# A nanobody against a FixJ family response regulator

The target was a FixJ family two-component response regulator.

Target sequence: MSATPYLVSVVDDDLSVRESLQDLLRAFCHRVETFASAEEFLASEAATLSDCLILDIGMPGMTGPELQREMASRRLHTPIVFITALKDETLRLQLIKRGAVDCLYKPLGAAGLQLALGSALKKRSQ

Starting nanobody (both chains are numbered sequentially): EVQLVESGGGLVQAGGSLRLSCVASGITISNRFMAWYRQPPGNERDWVATILGDDPDYADSVKGRFTVSRDNAKNTLYLQMNSLEPEDTATYYCWDFRTKIWGQGTLVTVSS

Predicted starting complex, target first:
């Protein structure tokens, strides 16, 4: 089965998370761009070009849910997978109910990330 | 220095109501993504509600009974709790997703 080169963007203020995700996503044969803030992401071409956005919930400046809302106001409907260090299953389910593709707990495992990306990339084509 | 100070807790009979306040200093709470959590005695902290701008969201266990709101002029986040049940007994905390700080909490005890 041939790989499709998608652009996956990562927004997280934690450098170690960005590096880990870059390594994992490249192992899945995707193009990856990482951003330390929501504002950097919005200012970049990735805001319109990304096929999936992996997005931390809590960040200095604009938080993940705030970025999601800002993107919707700009009519940017990039599938979003939230990531969080807070292990709160009820909040996770509510974020999915509100339109996130998934919400994964840090530290991320390869299998869980790959499943969430598969779902996100499928929604992108719809 | 950023601080969140909860108040308004106390002892209340089942079916009663309380309004909790979270007064913020060092940050402006308008338009922020913020939350209420609670920690029942001997248990983990549980999510109760979030507010994003003016758009609230609730855990299923409190939906219809609890209302989150904010007063930007007073820099205060509120949790109105109606139809309280003994299972609502917990220390209630507010949380700011940007600074990742907790308040010190306010205890709510609901007697049967």
């Amino acid at each position: 089965m041939s790989a499709t080169p998608y652009l996956v963007s990562v927004v997280d203020d934690d450098l170690s998370v960005r590096e880990s995700l870059q390594d994992l996503l490249r192992a899945f044969c995707h193009r990856v761009e990482t951003f330390a803030s929501a504002e950097e992401f919005l200012a970049s071409e990735a805001a319109t070009l990304s096929d999936c956005l992996i997005l931390d919930i809590g960040m200095p400046g604009m938080t993940g849910p705030e970025l999601q809302r800002e993107m919707a106001s700009r009519r940017l409907h990039t599938p979003i997978v939230f990531i969080t260090a807070l292990k709160d299953e009820t909040l996770r389910l509510q974020l999915i109910k509100r339109g996130a593709v998934d919400c994964l707990y840090k530290p991320l495992g390869a299998a869980g990330l790959q499943l969430a990306l598969g779902s996100a990339l499928k929604k992108r084509s719809q | 220095e950023v601080q969140l100070v909860e108040s308004g807790g106390g002892l209340v009979q089942a079916g009663g109501s309380l309004r909790l306040s979270c007064v913020a200093s060092g940050i402006t709470i308008s338009n922020r993504f913020m939350a209420w959590y609670r920690q029942p005695p001997g248990n983990e902290r549980d999510w109760v509600a979030t507010i994003l701008g003016d758009d609230p969201d609730y855990a299923d266990s409190v939906k219809g009974r609890f209302t989150v709101s904010r007063d930007n002029a007073k820099n205060t986040l509120y949790l109105q709790m109606n139809s309280l049940e003994p299972e609502d007994t917990a220390t209630y905390y507010c949380w700011d997703f940007r600074t990742k700080i907790w308040g010190q909490g306010t205890l709510v005890t609901v007697s049967s």

All structures were computed, and every gain, loss or lack of change in binding was likewise a prediction rather than a measurement.

## CDR1, CDR3 and the target surface around Glu66

The first trial, Phe33His/Trp95Tyr, came out ahead of the starting design in the prediction. In CDR1, Phe33 had rested on the target's Pro65 and Glu66, with a backbone hydrogen bond to Glu66. His33 lost that bond but stayed against both residues, and it also packed on and hydrogen-bonded to the target's Thr63. A flat ring with polar nitrogens plausibly suited this partly polar patch.

In CDR3, Trp95 had leaned on the target's Leu86, whereas Tyr95 had no lasting partner. In the framework, Asp60 gained a salt bridge to the target's Lys97, and Asp46 a hydrogen bond to its Thr90, though near the like charge of its Asp88. This trial could not divide the credit between the substitutions. Both were kept in the template, the best design so far, on which the next trial was built.

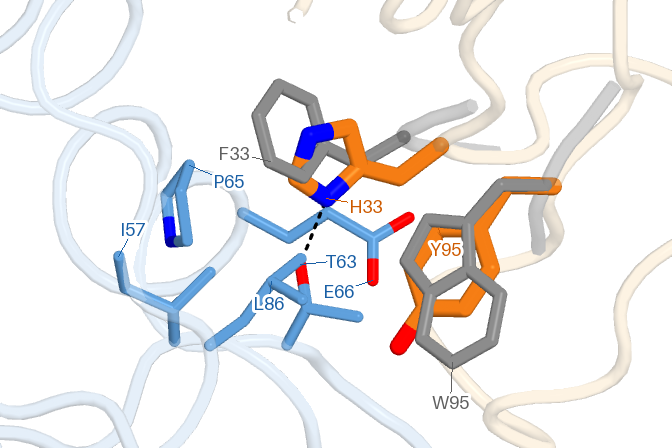
Phe33His/Trp95Tyr with the target's Ile57, Thr63, Pro65, Glu66 and Leu86, showing old side chains in gray, new ones in orange and target residues in blue. The close-ups each come from a single predicted structure, whose polar contacts are dashed; only those that persist from model to model count as bonds in the text.

## CDR2 and the target's helices

Pro56Gly/Asp57Thr was predicted to bind much more weakly than the template. The binder's Asp57 had hydrogen-bonded to the target's Gln94, formed a salt bridge with its Arg98 and packed against both. Neutral, shorter-reaching Thr57 kept only the packing on that arginine, and the bond from framework Asp46 to the target's Thr90 also disappeared. Pro56 had only grazed the target and Gly56 made no steady contact, though glycine may have loosened the loop. The lost polar contacts were the more visible explanation.

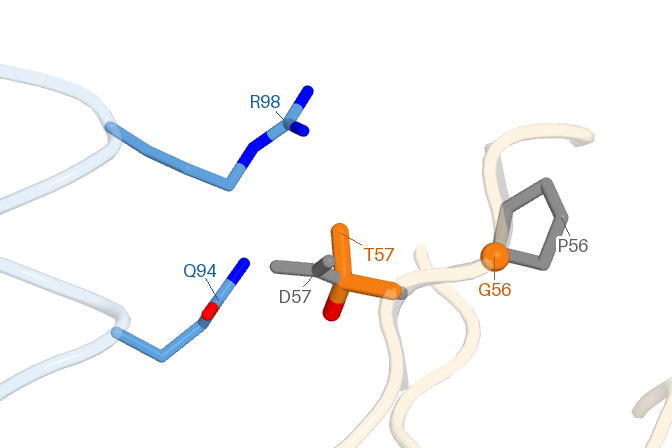
Pro56Gly/Asp57Thr beside the target's Gln94 and Arg98.

With Leu52Arg/Pro56Ser, computed binding went down sharply, and the nanobody could no longer be placed reliably on the target. Leu52 had lain against the target's Pro65, Glu66 and Arg69, with a backbone hydrogen bond to Arg69. An arginine there would have put a positive charge beside Arg69 and replaced a hydrophobic contact. That was a plausible cause, although the loss of the binder's proline could not be excluded.

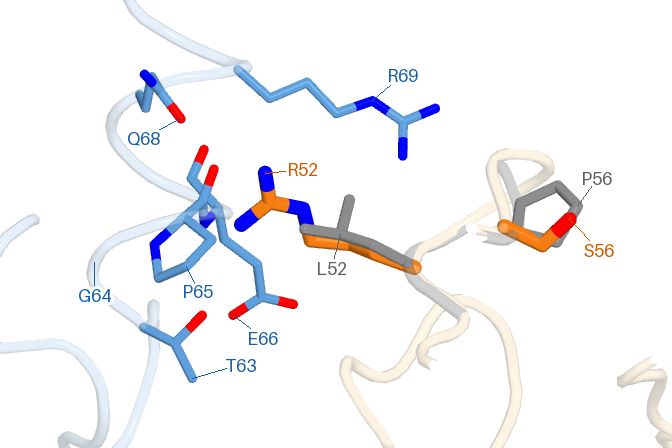
Leu52Arg/Pro56Ser laid onto the template's pose, near the target's Pro65, Glu66 and Arg69.

## The base of CDR3

Tyr95Trp, which restored the starting residue, underperformed in silico. Neither ring held a steady contact with the target, and the tryptophan did not regain Leu86, so the contacts did not explain the difference. Still, this single substitution showed that tyrosine was preferred when His33 was present, perhaps through an effect on the binder's own packing. Tyr95 stayed.

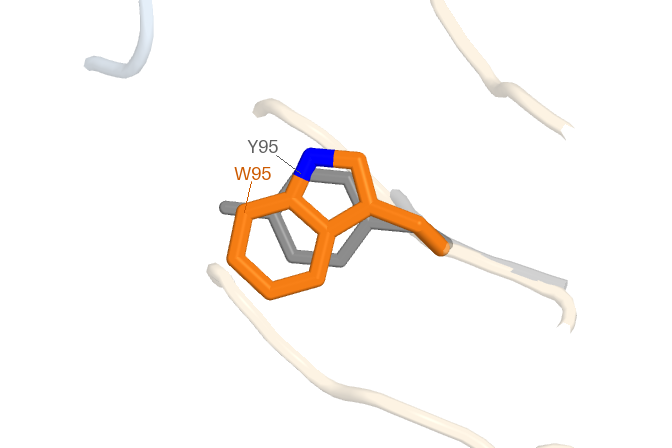
Tyr95Trp, with no target residue close enough to be drawn.

## The CDRs along the target's loop and helices

Predicted affinity fell steeply with His33Met/Leu52Trp, and no dependable binding pose emerged. In the template, these two binder residues both rested on the target's Pro65 and Glu66. Methionine could not have reproduced the histidine's hydrogen bond to the target's Thr63, and a rigid indole may have been too bulky for the leucine's place. Either could have disturbed the patch.

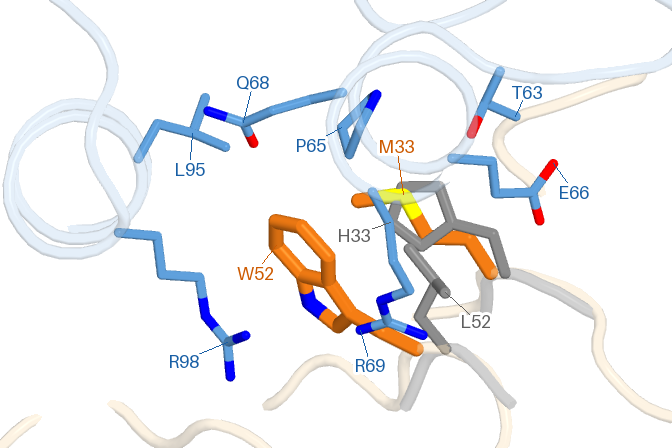
His33Met/Leu52Trp with the target's Thr63, Pro65, Glu66 and Arg69.

Asn31Gln/Phe97Ile left computed binding about where it was. In CDR1, Asn31 had only brushed the target's Glu66, and Gln31 found no regular partner. In CDR3, Phe97 had packed on the target's Ile57 and Leu91, while the smaller Ile97 touched its Thr63 instead. The hydrogen bond from framework Tyr37 to the target's Asp88 was lost as well. So much rearrangement at no evident cost suggested some latitude at position 97, but the template was retained.

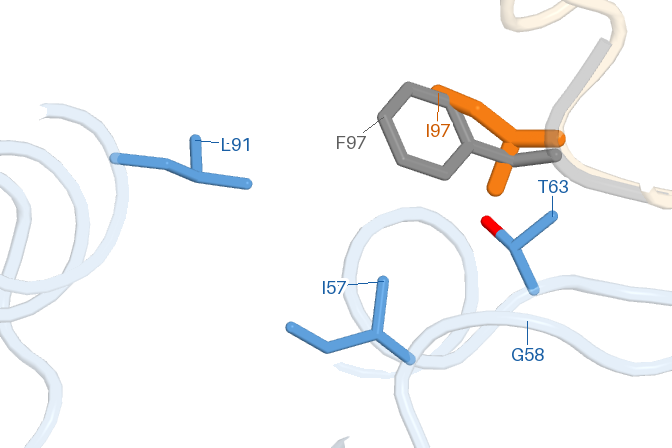
Phe97Ile among the target's Ile57, Gly58, Thr63 and Leu91.

Gly53Ile/Asp57Ser came out far behind in the prediction, with no trustworthy placement on the target. Serine removed the carboxylate that had engaged the target's Gln94 and Arg98, echoing the earlier threonine. Gly53 had sat just within reach of the target's Arg69, and a bulky, branched side chain there might also have strained CDR2. The two effects could not be separated.

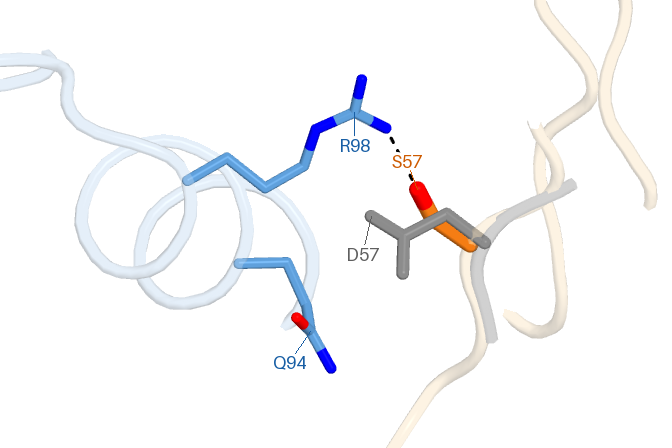
Asp57Ser opposite the target's Gln94 and Arg98.

Arg32Asn/Arg98Tyr also underperformed badly in silico and left the pose unresolved. The binder's Arg98, in CDR3, had formed a salt bridge with the target's Glu66, hydrogen-bonded to the backbone of its Gly61 and packed on Gly61 and Thr63. Tyrosine offered neither the charge nor the several donors of a guanidinium group. Arg32 in CDR1 had scarcely touched Glu66, which made position 98 the likelier source, although both substitutions removed positive charge near that glutamate.

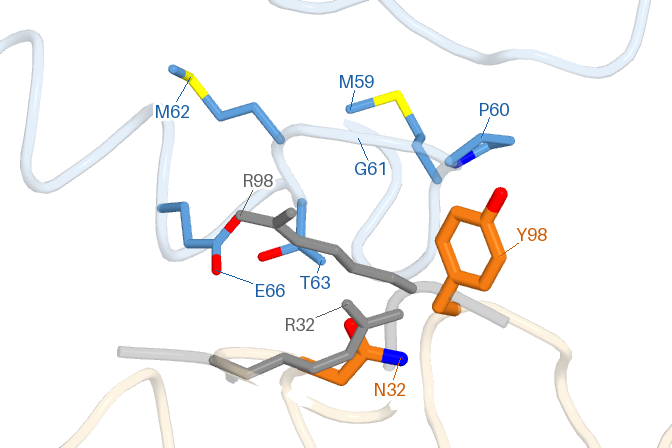
Arg32Asn/Arg98Tyr near the target's loop from Met59 to Thr63 and its Glu66.

## CDR2 and CDR3 around the target's charged residues

Leu52Met was predicted to bind much more tightly and became the template. Methionine made the same contacts as leucine, packing on the target's Pro65, Glu66 and Arg69 and keeping the backbone hydrogen bond to Arg69. The gain belonged to this substitution alone, but no new partner accounted for it. An unbranched, flexible, hydrophobic chain may simply have fitted better between the proline ring and the aliphatic stems of the two charged residues.

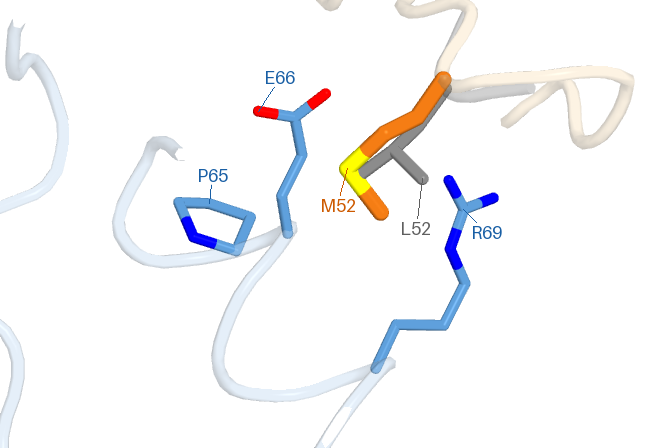
Leu52Met against the target's Pro65, Glu66 and Arg69.

Computed binding went down with Asp55Ser/Asp57Glu. In the current template, the binder's Asp55 formed a salt bridge with the target's Arg69, rather than with its Arg98 as in the starting design. Ser55 made only glancing contact with Arg69. Glu57 kept the salt bridge to the target's Arg98 and packed against it, but lost the hydrogen bond and packing with Gln94, presumably because its carboxylate sat one carbon farther out. The preserved charge may explain why this loss was milder than those of the earlier variants at position 57.

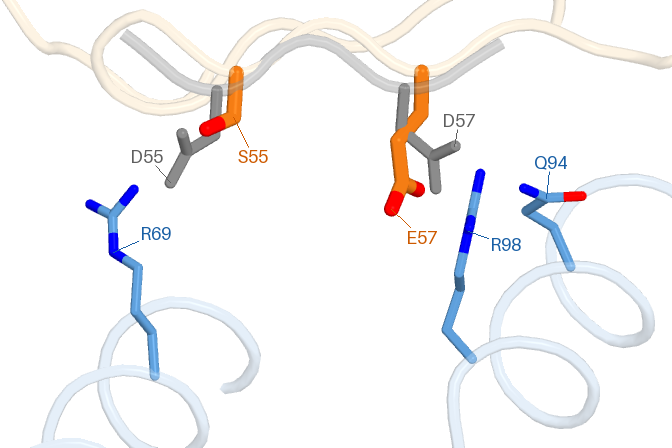
Asp55Ser/Asp57Glu with the target's Arg69, Gln94 and Arg98.

Asp55Tyr/Arg98Tyr caused a large fall in predicted affinity, and the model gave no credible complex. Both salt bridges involved, from the binder's Asp55 to the target's Arg69 and from the binder's Arg98 to the target's Glu66, depended on charges that tyrosine lacked. Removing two anchors on the same helix was probably too much, though neither loss was tested alone.

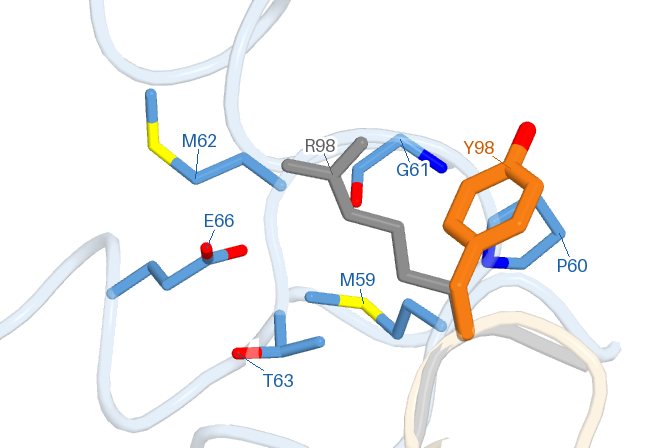
Arg98Tyr laid onto the template's pose, near the target's Gly61, Thr63 and Glu66.

Asp57Lys/Tyr58Val fell well behind the template in the prediction, again without a reliable pose. Lysine reversed the charge facing the target's Arg98, which would be expected to turn attraction into repulsion. Tyr58 had only skimmed the target's Gln94, so any harm from valine would more likely have come through the structure of CDR2.

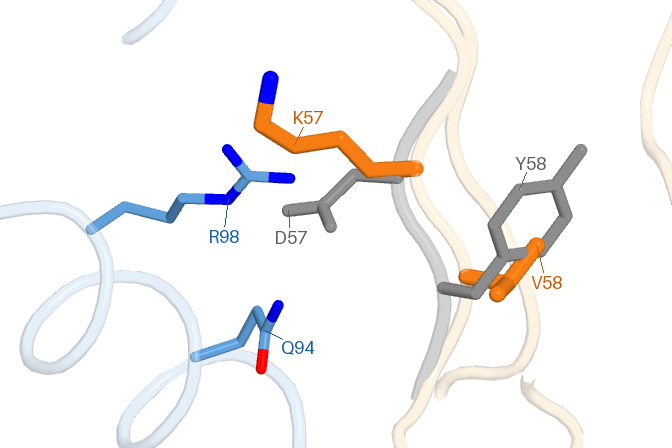
Asp57Lys/Tyr58Val laid onto the template's pose, beside the target's Gln94 and Arg98.

Met52Phe/Arg98Asn was predicted to bind far more weakly, although this time the contacts could be read. Phe52 still packed on the target's Glu66 and Arg69, but lost Pro65 and the backbone hydrogen bond. Asn98 hydrogen-bonded to the backbone of the target's Met59 and Gly61, yet had no charge to pair with Glu66. Neither those bonds nor new packing of the binder's Asp55 on Arg69 made up the difference. The result was consistent with a need for flexibility at position 52 and positive charge at 98.

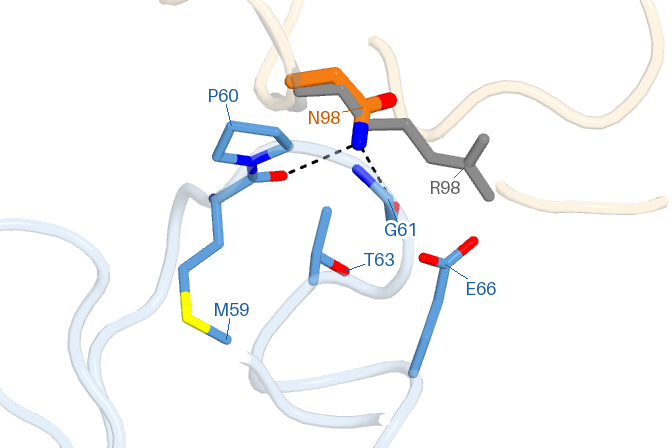
Arg98Asn with the target's Met59, Gly61 and Glu66.

## The rim of the interface and the length of CDR2

Asn31Lys/Gly53Ser made no appreciable difference to predicted affinity and was not carried forward. Like the residues they replaced, Lys31 only brushed the target's Glu66 and Ser53 its Arg69, while the binder's Asp55 gained some packing on Arg69. A positive charge near a glutamate brought no evident benefit when no salt bridge formed. Position 53 apparently had room for a small side chain.

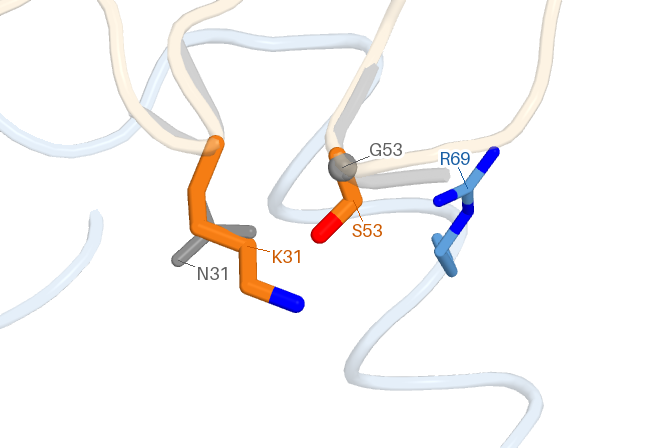
Asn31Lys/Gly53Ser with the target's Arg69.

With Met52Gln/Asp55Trp, computed binding dropped a long way and the pose became uncertain. Glutamine is about as long and flexible as methionine, but its polar amide probably suited the packing on the target's Pro65 poorly. Tryptophan at 55 also removed the charge that paired with the target's Arg69, so both of these binder contacts with that arginine were altered at once.

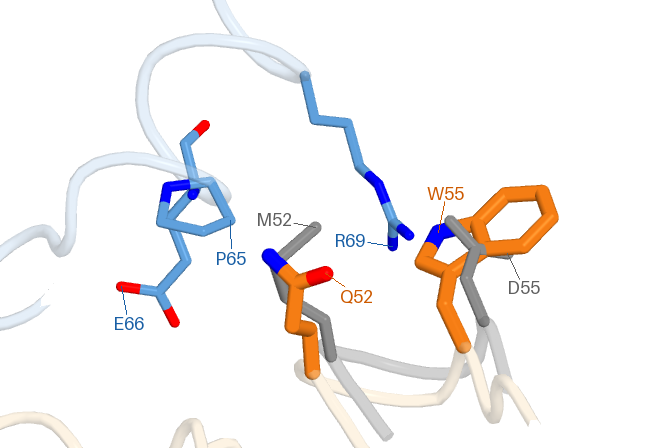
Met52Gln/Asp55Trp near the target's Pro65, Glu66 and Arg69.

Pro56Gln/Ala59Val outperformed the template in silico, and both substitutions were kept. Ala59, at the end of CDR2, had hardly reached the target's Thr90, whereas the two extra methyl groups of Val59 let it pack there. Neither Pro56 nor Gln56 contacted the target steadily. The valine was the visible explanation, but glutamine could have contributed through the loop's shape. The result also showed that proline was dispensable, which pointed toward positions 52 and 57 in the earlier trials that had replaced it.

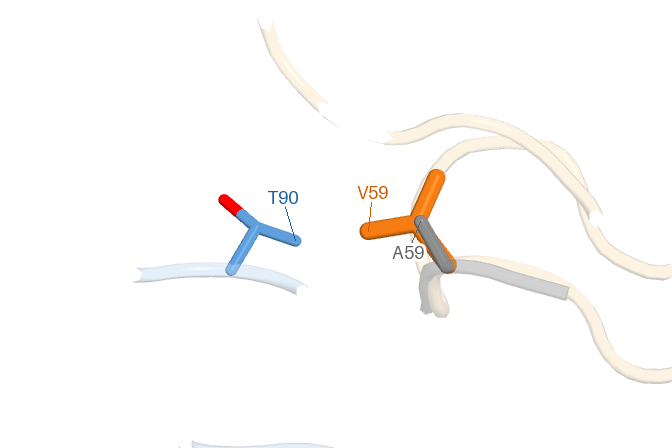
Ala59Val beside the target's Thr90.

## The complex as a whole

The best design carried Phe33His/Leu52Met/Pro56Gln/Ala59Val/Trp95Tyr. It was predicted to bind much more tightly than the starting nanobody, with a confidently modelled interface.

Its sequence: EVQLVESGGGLVQAGGSLRLSCVASGITISNRHMAWYRQPPGNERDWVATIMGDDQDYVDSVKGRFTVSRDNAKNTLYLQMNSLEPEDTATYYCYDFRTKIWGQGTLVTVSS

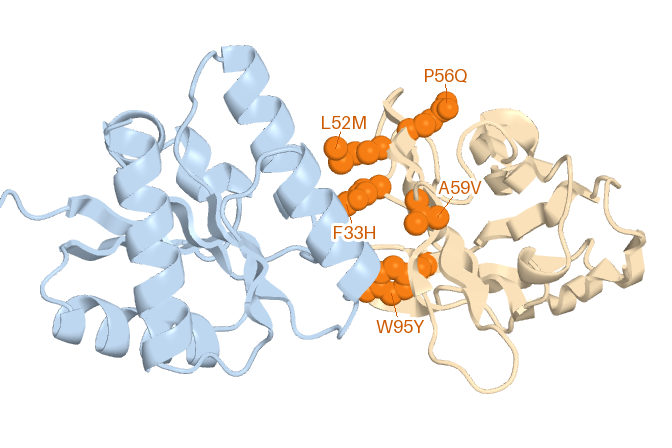
The whole final complex, with the target in pale blue, the binder in pale orange and the side chains that differ from the start as orange spheres.

The predictions favored a binder that covered the target's Pro65 with a flexible hydrophobic side chain at position 52, methionine being the best tried, alongside His33 bonded to the target's Thr63. They also favored matched charges: the binder's Arg98 against the target's Glu66, Asp55 against the target's Arg69, and Asp57, which reached both the target's Gln94 and its Arg98. Tyrosine was preferred to tryptophan at 95. Val59 and framework Trp47 packed on the target's Thr90, while position 31 tolerated different polar residues and 97 a smaller hydrophobic one.

The changes to avoid were aromatic, polar or charged residues at 52, and removal or reversal of the charges at 55, 57 and 98. Every such variant came out behind in the prediction, although each carried two substitutions, so these warnings rested on recurring patterns rather than isolated tests.